# Side-chain replacements in a minibinder against a Lactobacillus S-layer protein

Target, the Lactobacillus S-layer protein C-terminal domain-containing protein: MRFRLNTAVLRGGFFYDENGKSLGEKYYAYRAVTVNQSPITINGAKFYKLADRDAYIKVTNISGQGRVLKRNAYIYSTSKKRTTHNGAWKLYKGSTVTTYGGSYKFKNGKRYYRIGGPAKQYVRTSNFN

Starting minibinder: MSFEERFYERLKRRGPKDSEQIGGLYIAFRKMGLSPREAIKRAFREAKAMRRSKEFFEEEEEE

Computed backbone of the complex, before any changes:
Amino acid sequence: MRFRLNTAVLRGGFFYDENGKSLGEKYYAYRAVTVNQSPITINGAKFYKLADRDAYIKVTNISGQGRVLKRNAYIYSTSKKRTTHNGAWKLYKGSTVTTYGGSYKFKNGKRYYRIGGPAKQYVRTSNFN
Amino acid sequence: MSFEERFYERLKRRGPKDSEQIGGLYIAFRKMGLSPREAIKRAFREAKAMRRSKEFFEEEEEE
Repeated sequence: MRFRLNTAVLRGGFFYDENGKSLGEKYYAYRAVTVNQSPITINGAKFYKLADRDAYIKVTNISGQGRVLKRNAYIYSTSKKRTTHNGAWKLYKGSTVTTYGGSYKFKNGKRYYRIGGPAKQYVRTSNFN
Repeated sequence: MSFEERFYERLKRRGPKDSEQIGGLYIAFRKMGLSPREAIKRAFREAKAMRRSKEFFEEEEEE
């Protein structure tokens, strides 16, 4: 029996076919989806298959991707306001944190990874390997 | 009617974009381990914060 995961995407993206080619159809953050729980690899990237369609979505937009900090880093809710992640005001060099989707460009021109999932918590991309 | 059922009934009265965003945030907070009541509270709060912030993301794009 194949187990299903009822979840929501945390970053928008495209639906893909079984060969990893974009179907051209977009989905947006926080869309509810049901996927097969076991991801598969297509062309070196991990995907979830949608339970009810012949379409695939990238794992990084749901479960995220671990990234290692190359230096200590503060967490931001906006470019001008700091916040916490799991109760800590700082992440430390060498630790791993989950990032969701790719980077976000803020109005200040700098790029951030979202680490809070549904929570508004971001860390500058320059702090990662 | 449970908290979750009342929550989804409230969402039906909103526009489709708000319903999708708040609903998805609820699901994500529940998966983080928050109770139904706390996940509802956080979902509305985070959705409001996102609408107020003008520093984030133009469009959600895959890299």

Every structure and outcome below was computed, and none was measured in a laboratory.

## Ala28→Tyr and Glu61→Asp

Ala28→Tyr and Glu61→Asp left a far weaker predicted binder than the template (the best design so far, here the starting one). The binder's Ala28, in helix 2, had rested against the target's Pro118, while Glu61, in the C-terminal tail, had grazed the target's Arg11 and Gly12. The candidate could not be placed reliably. Tyrosine may have been too bulky for an alanine's niche.

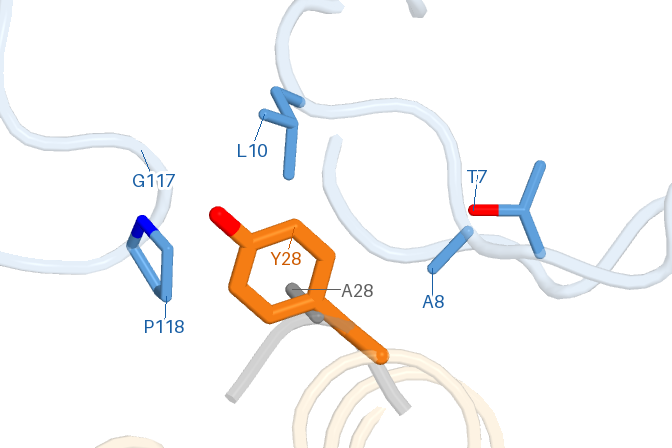
Ala28→Tyr near Thr7, Ala8 and Pro118, with the old side chain gray, the new one orange and target residues blue. Dashes in these pictures mark polar contacts in a single prediction; the text follows the consensus of the predictions, so the two can differ.

## Gly24→Ile and Glu60→Thr

When Gly24→Ile and Glu60→Thr were made, predicted recognition of the target deteriorated sharply. Gly24, in helix 2, had lain close to the target's Ala8 and Tyr30, and the tail's Glu60 had brushed the target's Arg11 and Tyr104. No dependable pose emerged. A branched side chain may not have fitted where glycine had none.

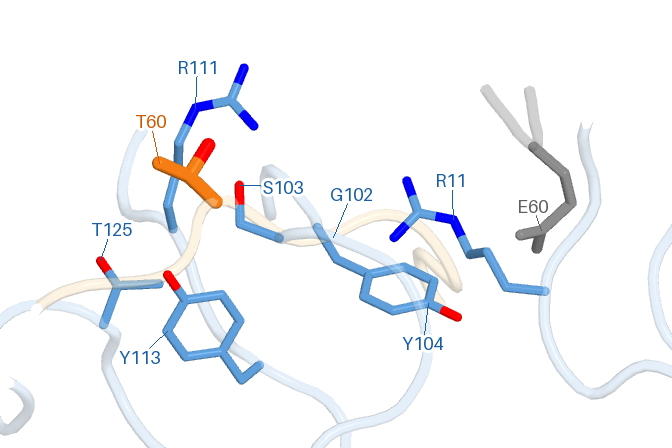
Glu60→Thr near the target's Arg11, Tyr104 and Arg111, with the candidate laid onto the template's pose.

## Gly24→Met and Ile27→Leu

With Gly24→Met and Ile27→Leu in place, the binder fell far below the template in predicted binding. Ile27 had nestled against the target's Thr7 and Ala8, and the candidate's position was now uncertain. Leucine kept the hydrophobic character at 27, so the added bulk at 24 was the likelier cause, although isoleucine's shape might also have mattered.

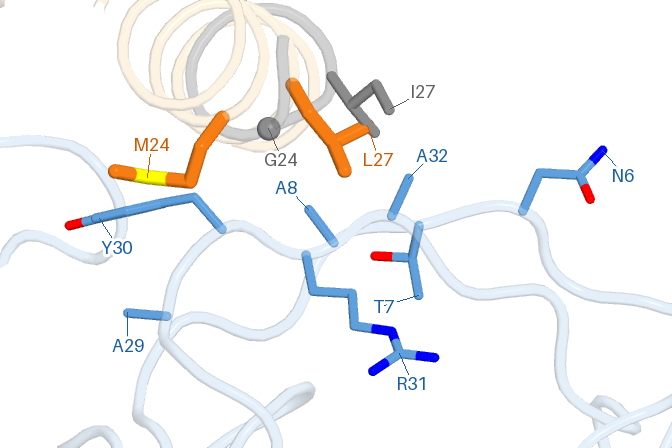
Gly24→Met and Ile27→Leu near the target's Thr7, Ala8 and Tyr30, with the candidate laid onto the template's pose.

## Gln21→Leu and Glu62→Val

Two replacements were made, Gln21→Leu and Glu62→Val, and the result was a steep decline in predicted binding. Gln21, in helix 2, had only skimmed the target's Tyr30, but the tail's Glu62 had formed a salt bridge with the target's Lys58 and a hydrogen bond with its Asn61. Valine could supply neither, which may explain why no convincing complex formed.

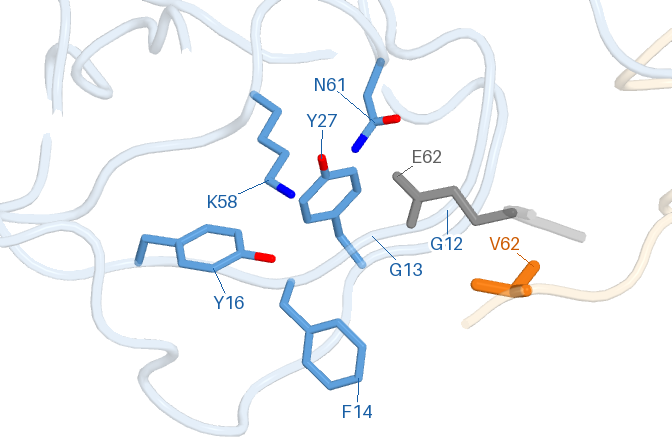
Glu62→Val near the target's Phe14, Lys58 and Asn61.

## Glu46→Asp and Met50→Thr

The modelled interaction between the target and the candidate carrying Glu46→Asp and Met50→Thr suffered. Both replacements shortened side chains in helix 3, and the pose shifted. Met50 had leaned on the target's Tyr30, which threonine scarcely reached. Glu46 had brushed the target's Pro118, Ala119 and Lys120, whereas aspartate brushed only Pro118. Lost reach was a plausible cause.

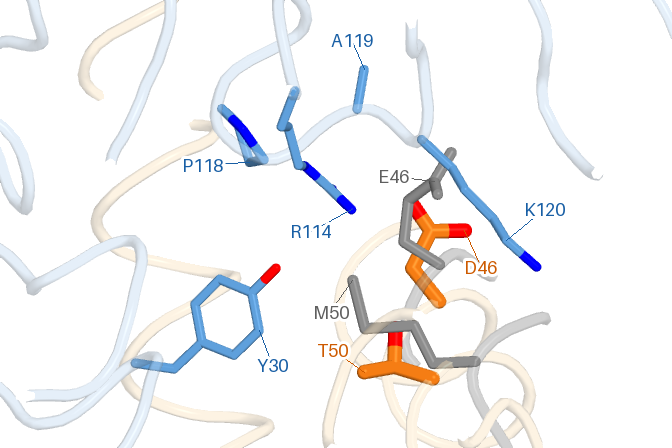
Met50→Thr and Glu46→Asp near the target's Tyr30, Pro118 and Lys120.

## Met50→Ile and Ser53→Asn

As long as Met50→Ile and Ser53→Asn were included, predicted binding tracked the template closely. Isoleucine preserved the hydrophobic contact with the target's Tyr30. In the tail, asparagine turned serine's faint contact with the target's Lys120 into a hydrogen bond, and the nearby binder backbone gained bonds to the target's Lys107. These additions brought no net benefit, and the template was retained.

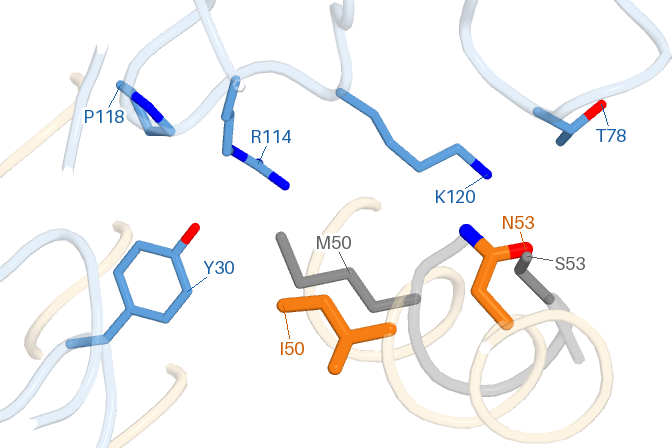
Met50→Ile and Ser53→Asn near the target's Tyr30 and Lys120.

## Met32→Lys and Phe56→Trp

Met32→Lys and Phe56→Trp left the binder much weaker in prediction. Met32, in helix 2, had covered the target's Pro118, and the tail's Phe56 had lain against the target's Thr78. The candidate had no trustworthy pose. Either a charge beside the nonpolar proline or a larger ring in the tail could have been responsible.

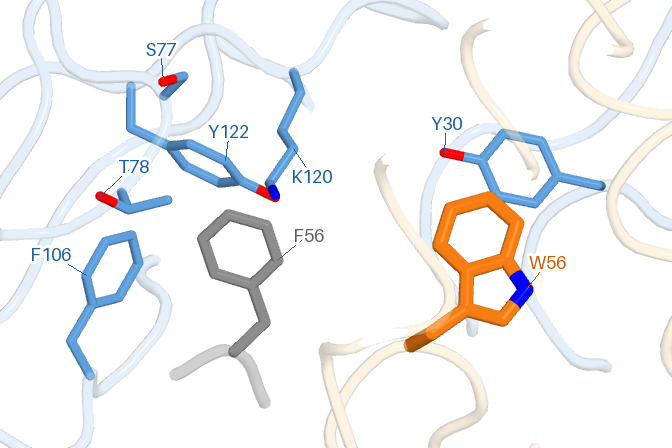
Phe56→Trp near the target's Thr78, Phe106 and Tyr122, with the candidate laid onto the template's pose.

## Phe57→Tyr and Glu61→Ala

Once Phe57→Tyr and Glu61→Ala were made, predicted recognition improved, and this candidate became the template. Phe57 had only grazed the target's Lys105 and Tyr122, whereas tyrosine settled against its Lys107. Alanine lay lightly by the target's Gly12, Gly13 and Phe14. The binder's Glu55 also gained contact with the target's Thr78 and Phe106, and Phe56 with the target's Tyr104. The tail seemed better seated, though neither replacement could be credited alone.

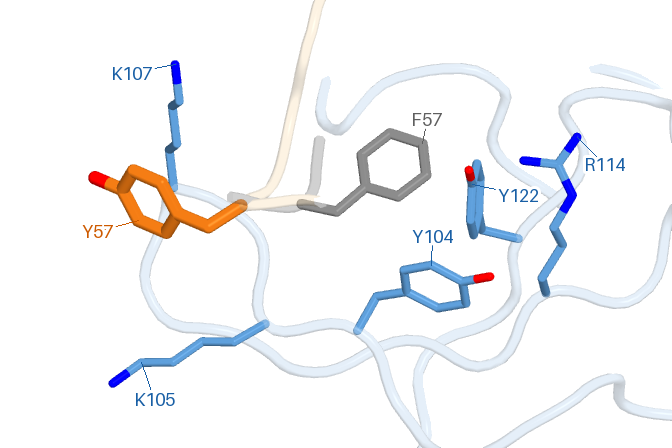
Phe57→Tyr near the target's Lys105, Lys107 and Tyr122.

## Ala28→Ile and Phe29→Tyr

With Ala28→Ile and Phe29→Tyr in place, the binder was predicted to underperform the template badly. Both original residues had met the target's Pro118, and Phe29 had also covered its Ala119. No reliable pose remained. Extra bulk at 28, or a hydroxyl on a nonpolar patch, may have disturbed the seating of helix 2.

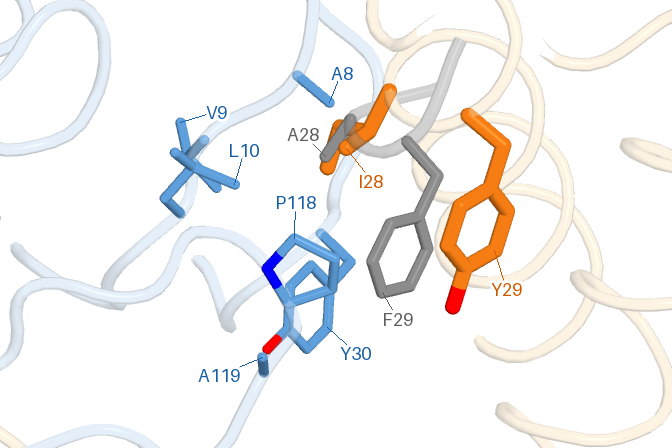
Ala28→Ile and Phe29→Tyr near the target's Ala8, Pro118 and Ala119.

## Gly24→Trp and Ala28→Leu

The binder received Gly24→Trp and Ala28→Leu, and predicted binding declined severely. These small residues, one helical turn apart, had faced the target's Ala8, Tyr30 and Pro118. The candidate could not be positioned with confidence, perhaps because enlarging both held the helix away from that surface.

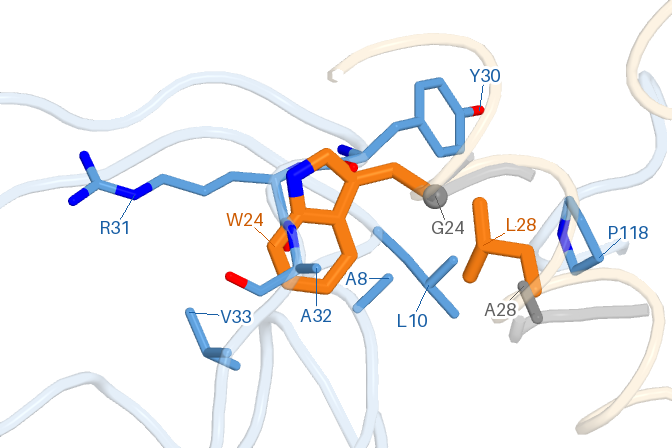
Gly24→Trp and Ala28→Leu near the target's Ala8, Tyr30 and Pro118, with the candidate laid onto the template's pose.

## Gly24→Asn and Ala61→Leu

The computed interaction suffered greatly with Gly24→Asn and Ala61→Leu, and no credible pose was found. Polar asparagine fared as poorly at 24 as the hydrophobic residues had, which suggested a limit on size. However, leucine might also have crowded the target's Gly12–Phe14 loop, which Ala61 had lightly touched.

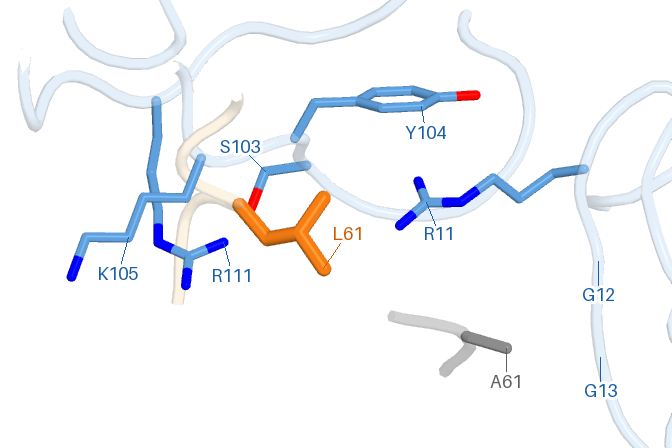
Ala61→Leu near the target's Arg11, Gly12 and Gly13, with the candidate laid onto the template's pose.

## Tyr8→Leu and Phe29→Tyr

With Tyr8→Leu and Phe29→Tyr included, the binder was expected to trail the template by a wide margin, and its placement was uncertain. Tyr8, in helix 1, had made no lasting contact with the target. Suspicion therefore fell again on a hydroxyl near the target's Pro118 and Ala119, although losing Tyr8 could have affected the binder's own fold.

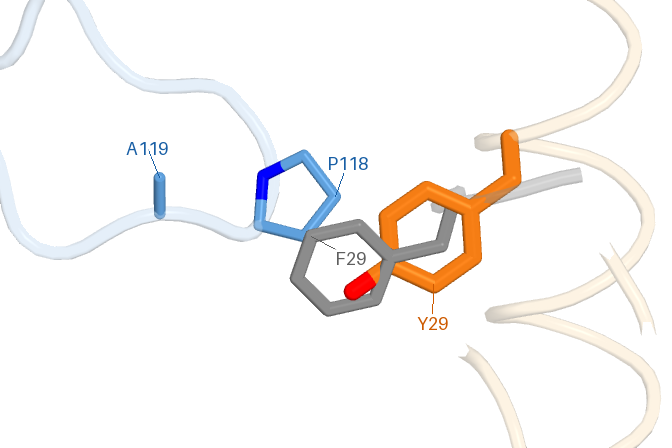
Phe29→Tyr beside the target's Pro118 and Ala119.

## Met32→Ser and Ala61→Ser

Met32→Ser and Ala61→Ser left a weaker predicted binder. Ser32 lost methionine's contact with the target's Pro118, and Ser61 grazed the target's Arg11 instead of Gly12–Phe14. A new contact between the binder's Glu55 and the target's Ser79 did not compensate. Together with the earlier lysine, this suggested that position 32 needed both length and a nonpolar tip.

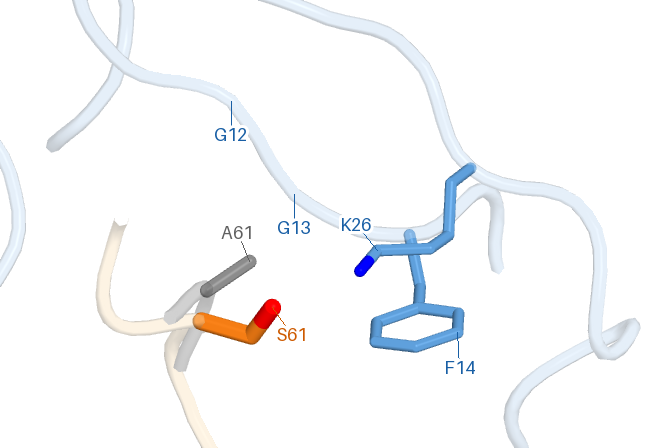
Ala61→Ser near the target's Gly12, Gly13 and Phe14.

## Glu60→His and Glu63→Tyr

When Glu60→His and Glu63→Tyr were introduced, predicted recognition deteriorated greatly. Glu60 had only brushed the target's Arg11 and Arg111, and Glu63 had no persistent partner, so the contacts did little to explain why the pose became unreliable. Removing negative charge near those arginines was one possible cause.

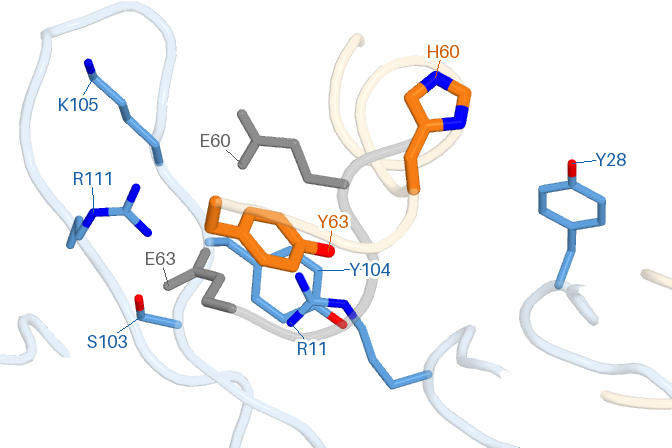
Glu63→Tyr and Glu60→His near the target's Arg11, Lys105 and Arg111, with the candidate laid onto the template's pose.

## Glu46→Lys and Glu62→Pro

With Glu46→Lys and Glu62→Pro in place, the binder underperformed the template in prediction. It adopted a different pose, in which Lys46 skimmed the target's Tyr30 and Pro118 but no longer its Ala119 or Lys120. Proline lost Glu62's now light contacts around the target's Phe14, Lys58 and Asn61. Repulsion from Lys120 or a stiffened tail could have contributed.

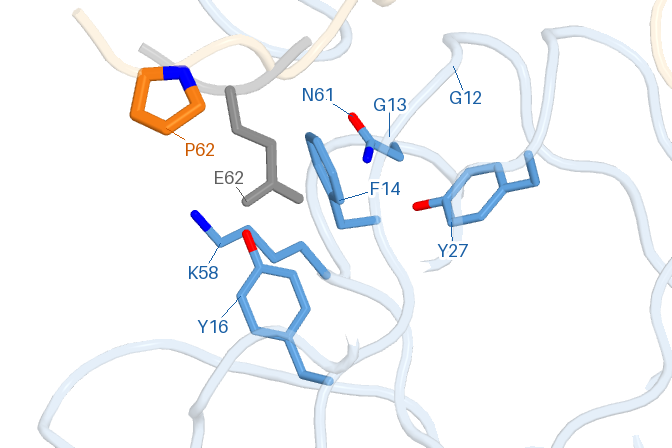
Glu62→Pro near the target's Phe14, Lys58 and Asn61.

## Lys31→His and Glu62→Phe

The replacements Lys31→His and Glu62→Phe produced a large improvement in predicted binding, and the candidate became the template. In helix 2, histidine kept lysine's contact with the target's Thr7 and added a hydrogen bond to the backbone of its Asn6. Where glutamate had touched only lightly, Phe62 lay against the target's Gly12–Phe14 and Lys26–Tyr28, a surface whose glycines and aromatic residues probably suited a flat ring. The binder's Glu55 lost a hydrogen bond to the target's Ser79 but gained a salt bridge with its Lys120. Either replacement, or both, could have driven the gain.

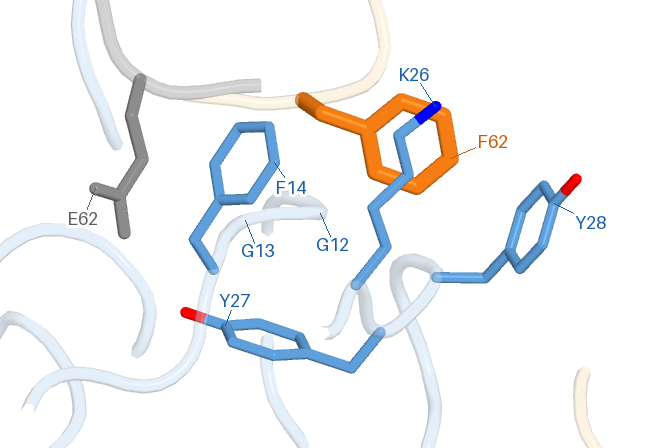
Glu62→Phe near the target's Gly12–Phe14 and Lys26–Tyr28, with the earlier binder laid onto the candidate's pose.

## Tyr57→Trp and Phe62→Asp

The modelled interaction suffered heavily with Tyr57→Trp and Phe62→Asp. Tryptophan still rested against the target's Lys107, but aspartate only skimmed its Gly12–Phe14 and Asn61, abandoning Lys26–Tyr28. The binder also lost Glu55's salt bridge with the target's Lys120 and Glu58's hydrogen bond to the target's Tyr28. Since His31 remained, the result supported, without proving, an anchoring role for Phe62.

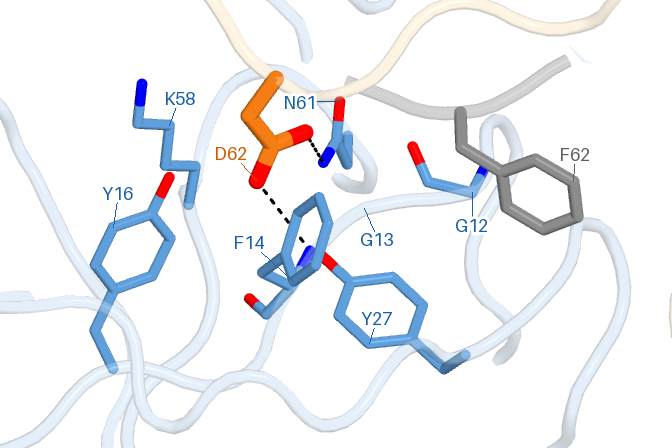
Phe62→Asp near the target's Phe14, Tyr27 and Asn61, with the earlier binder laid onto the candidate's pose.

## Ala28→Leu and Glu60→Asp

Carrying Ala28→Leu and Glu60→Asp, the binder was predicted to fall far short of the template. Leucine reached beyond the target's Pro118 to Ala8, Leu10 and Tyr30, but the binder's Ile27 lost the target's Ala8, and Phe29 lost its Ala119. In this template, Glu60 had formed hydrogen bonds with the target's Arg11 and Lys105 and a salt bridge with its Arg111, whereas aspartate merely grazed Arg11. Keeping the charge apparently did not replace glutamate's reach, although leucine may also have unseated its neighbors.

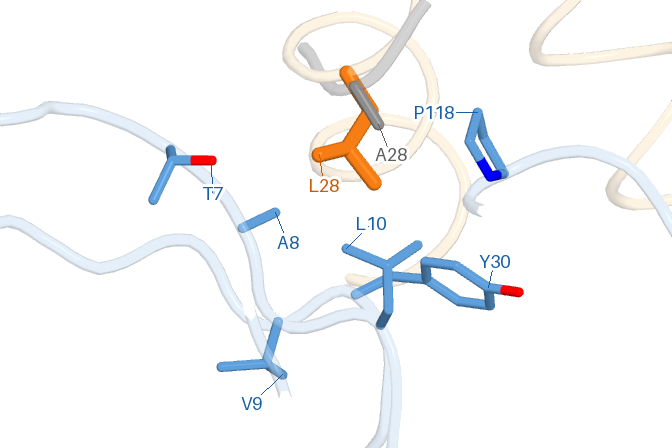
Ala28→Leu near the target's Ala8, Leu10, Tyr30 and Pro118.

## The final design

The best design carried Lys31→His, Phe57→Tyr, Glu61→Ala and Glu62→Phe. Its modelled interface was confident, and its predicted binding far exceeded that of the start.

Final sequence: MSFEERFYERLKRRGPKDSEQIGGLYIAFRHMGLSPREAIKRAFREAKAMRRSKEFYEEEAFE

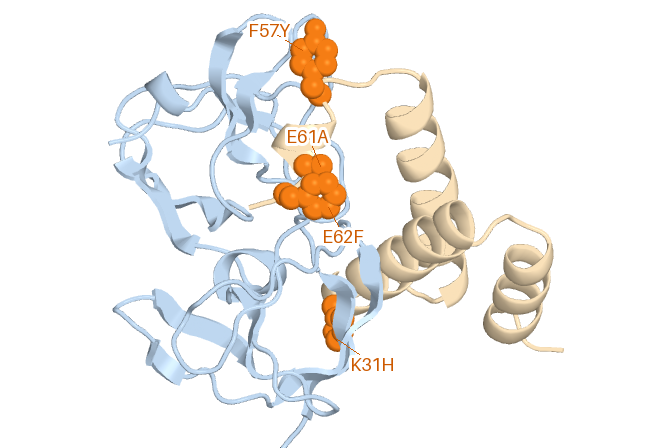
The final complex, with the target pale blue, the binder pale orange and side chains that differ from the start as orange spheres.

## What the target wants from a binder

Because replacements came in pairs, each preference was an inference. In helix 2, the predictions favored small residues at 24 and 28 amid nonpolar Leu25, Ile27, Phe29 and Met32, covering the target's Thr7, Ala8, Tyr30, Pro118 and Ala119. Histidine at 31 added a bond to the target's backbone. In helix 3, they favored glutamate at 46 and methionine or isoleucine at 50.

In the tail, the predictions favored aromatic and acidic residues. The binder's Phe56 met the target's Tyr104 and Phe106, Tyr57 met its Lys107, and Phe62, preceded by a small Ala61, lay between its Gly12–Phe14 and Lys26–Tyr28 segments. The binder's Glu55, Glu60 and Glu63 paired with the target's Lys120, Arg111 and Arg11, respectively.

The predictions disfavored candidates with added bulk at 24 or 28, a hydroxyl at 29, a polar residue at 32, shortened or missing glutamates at 46 or 60, or valine, proline or aspartate at 62.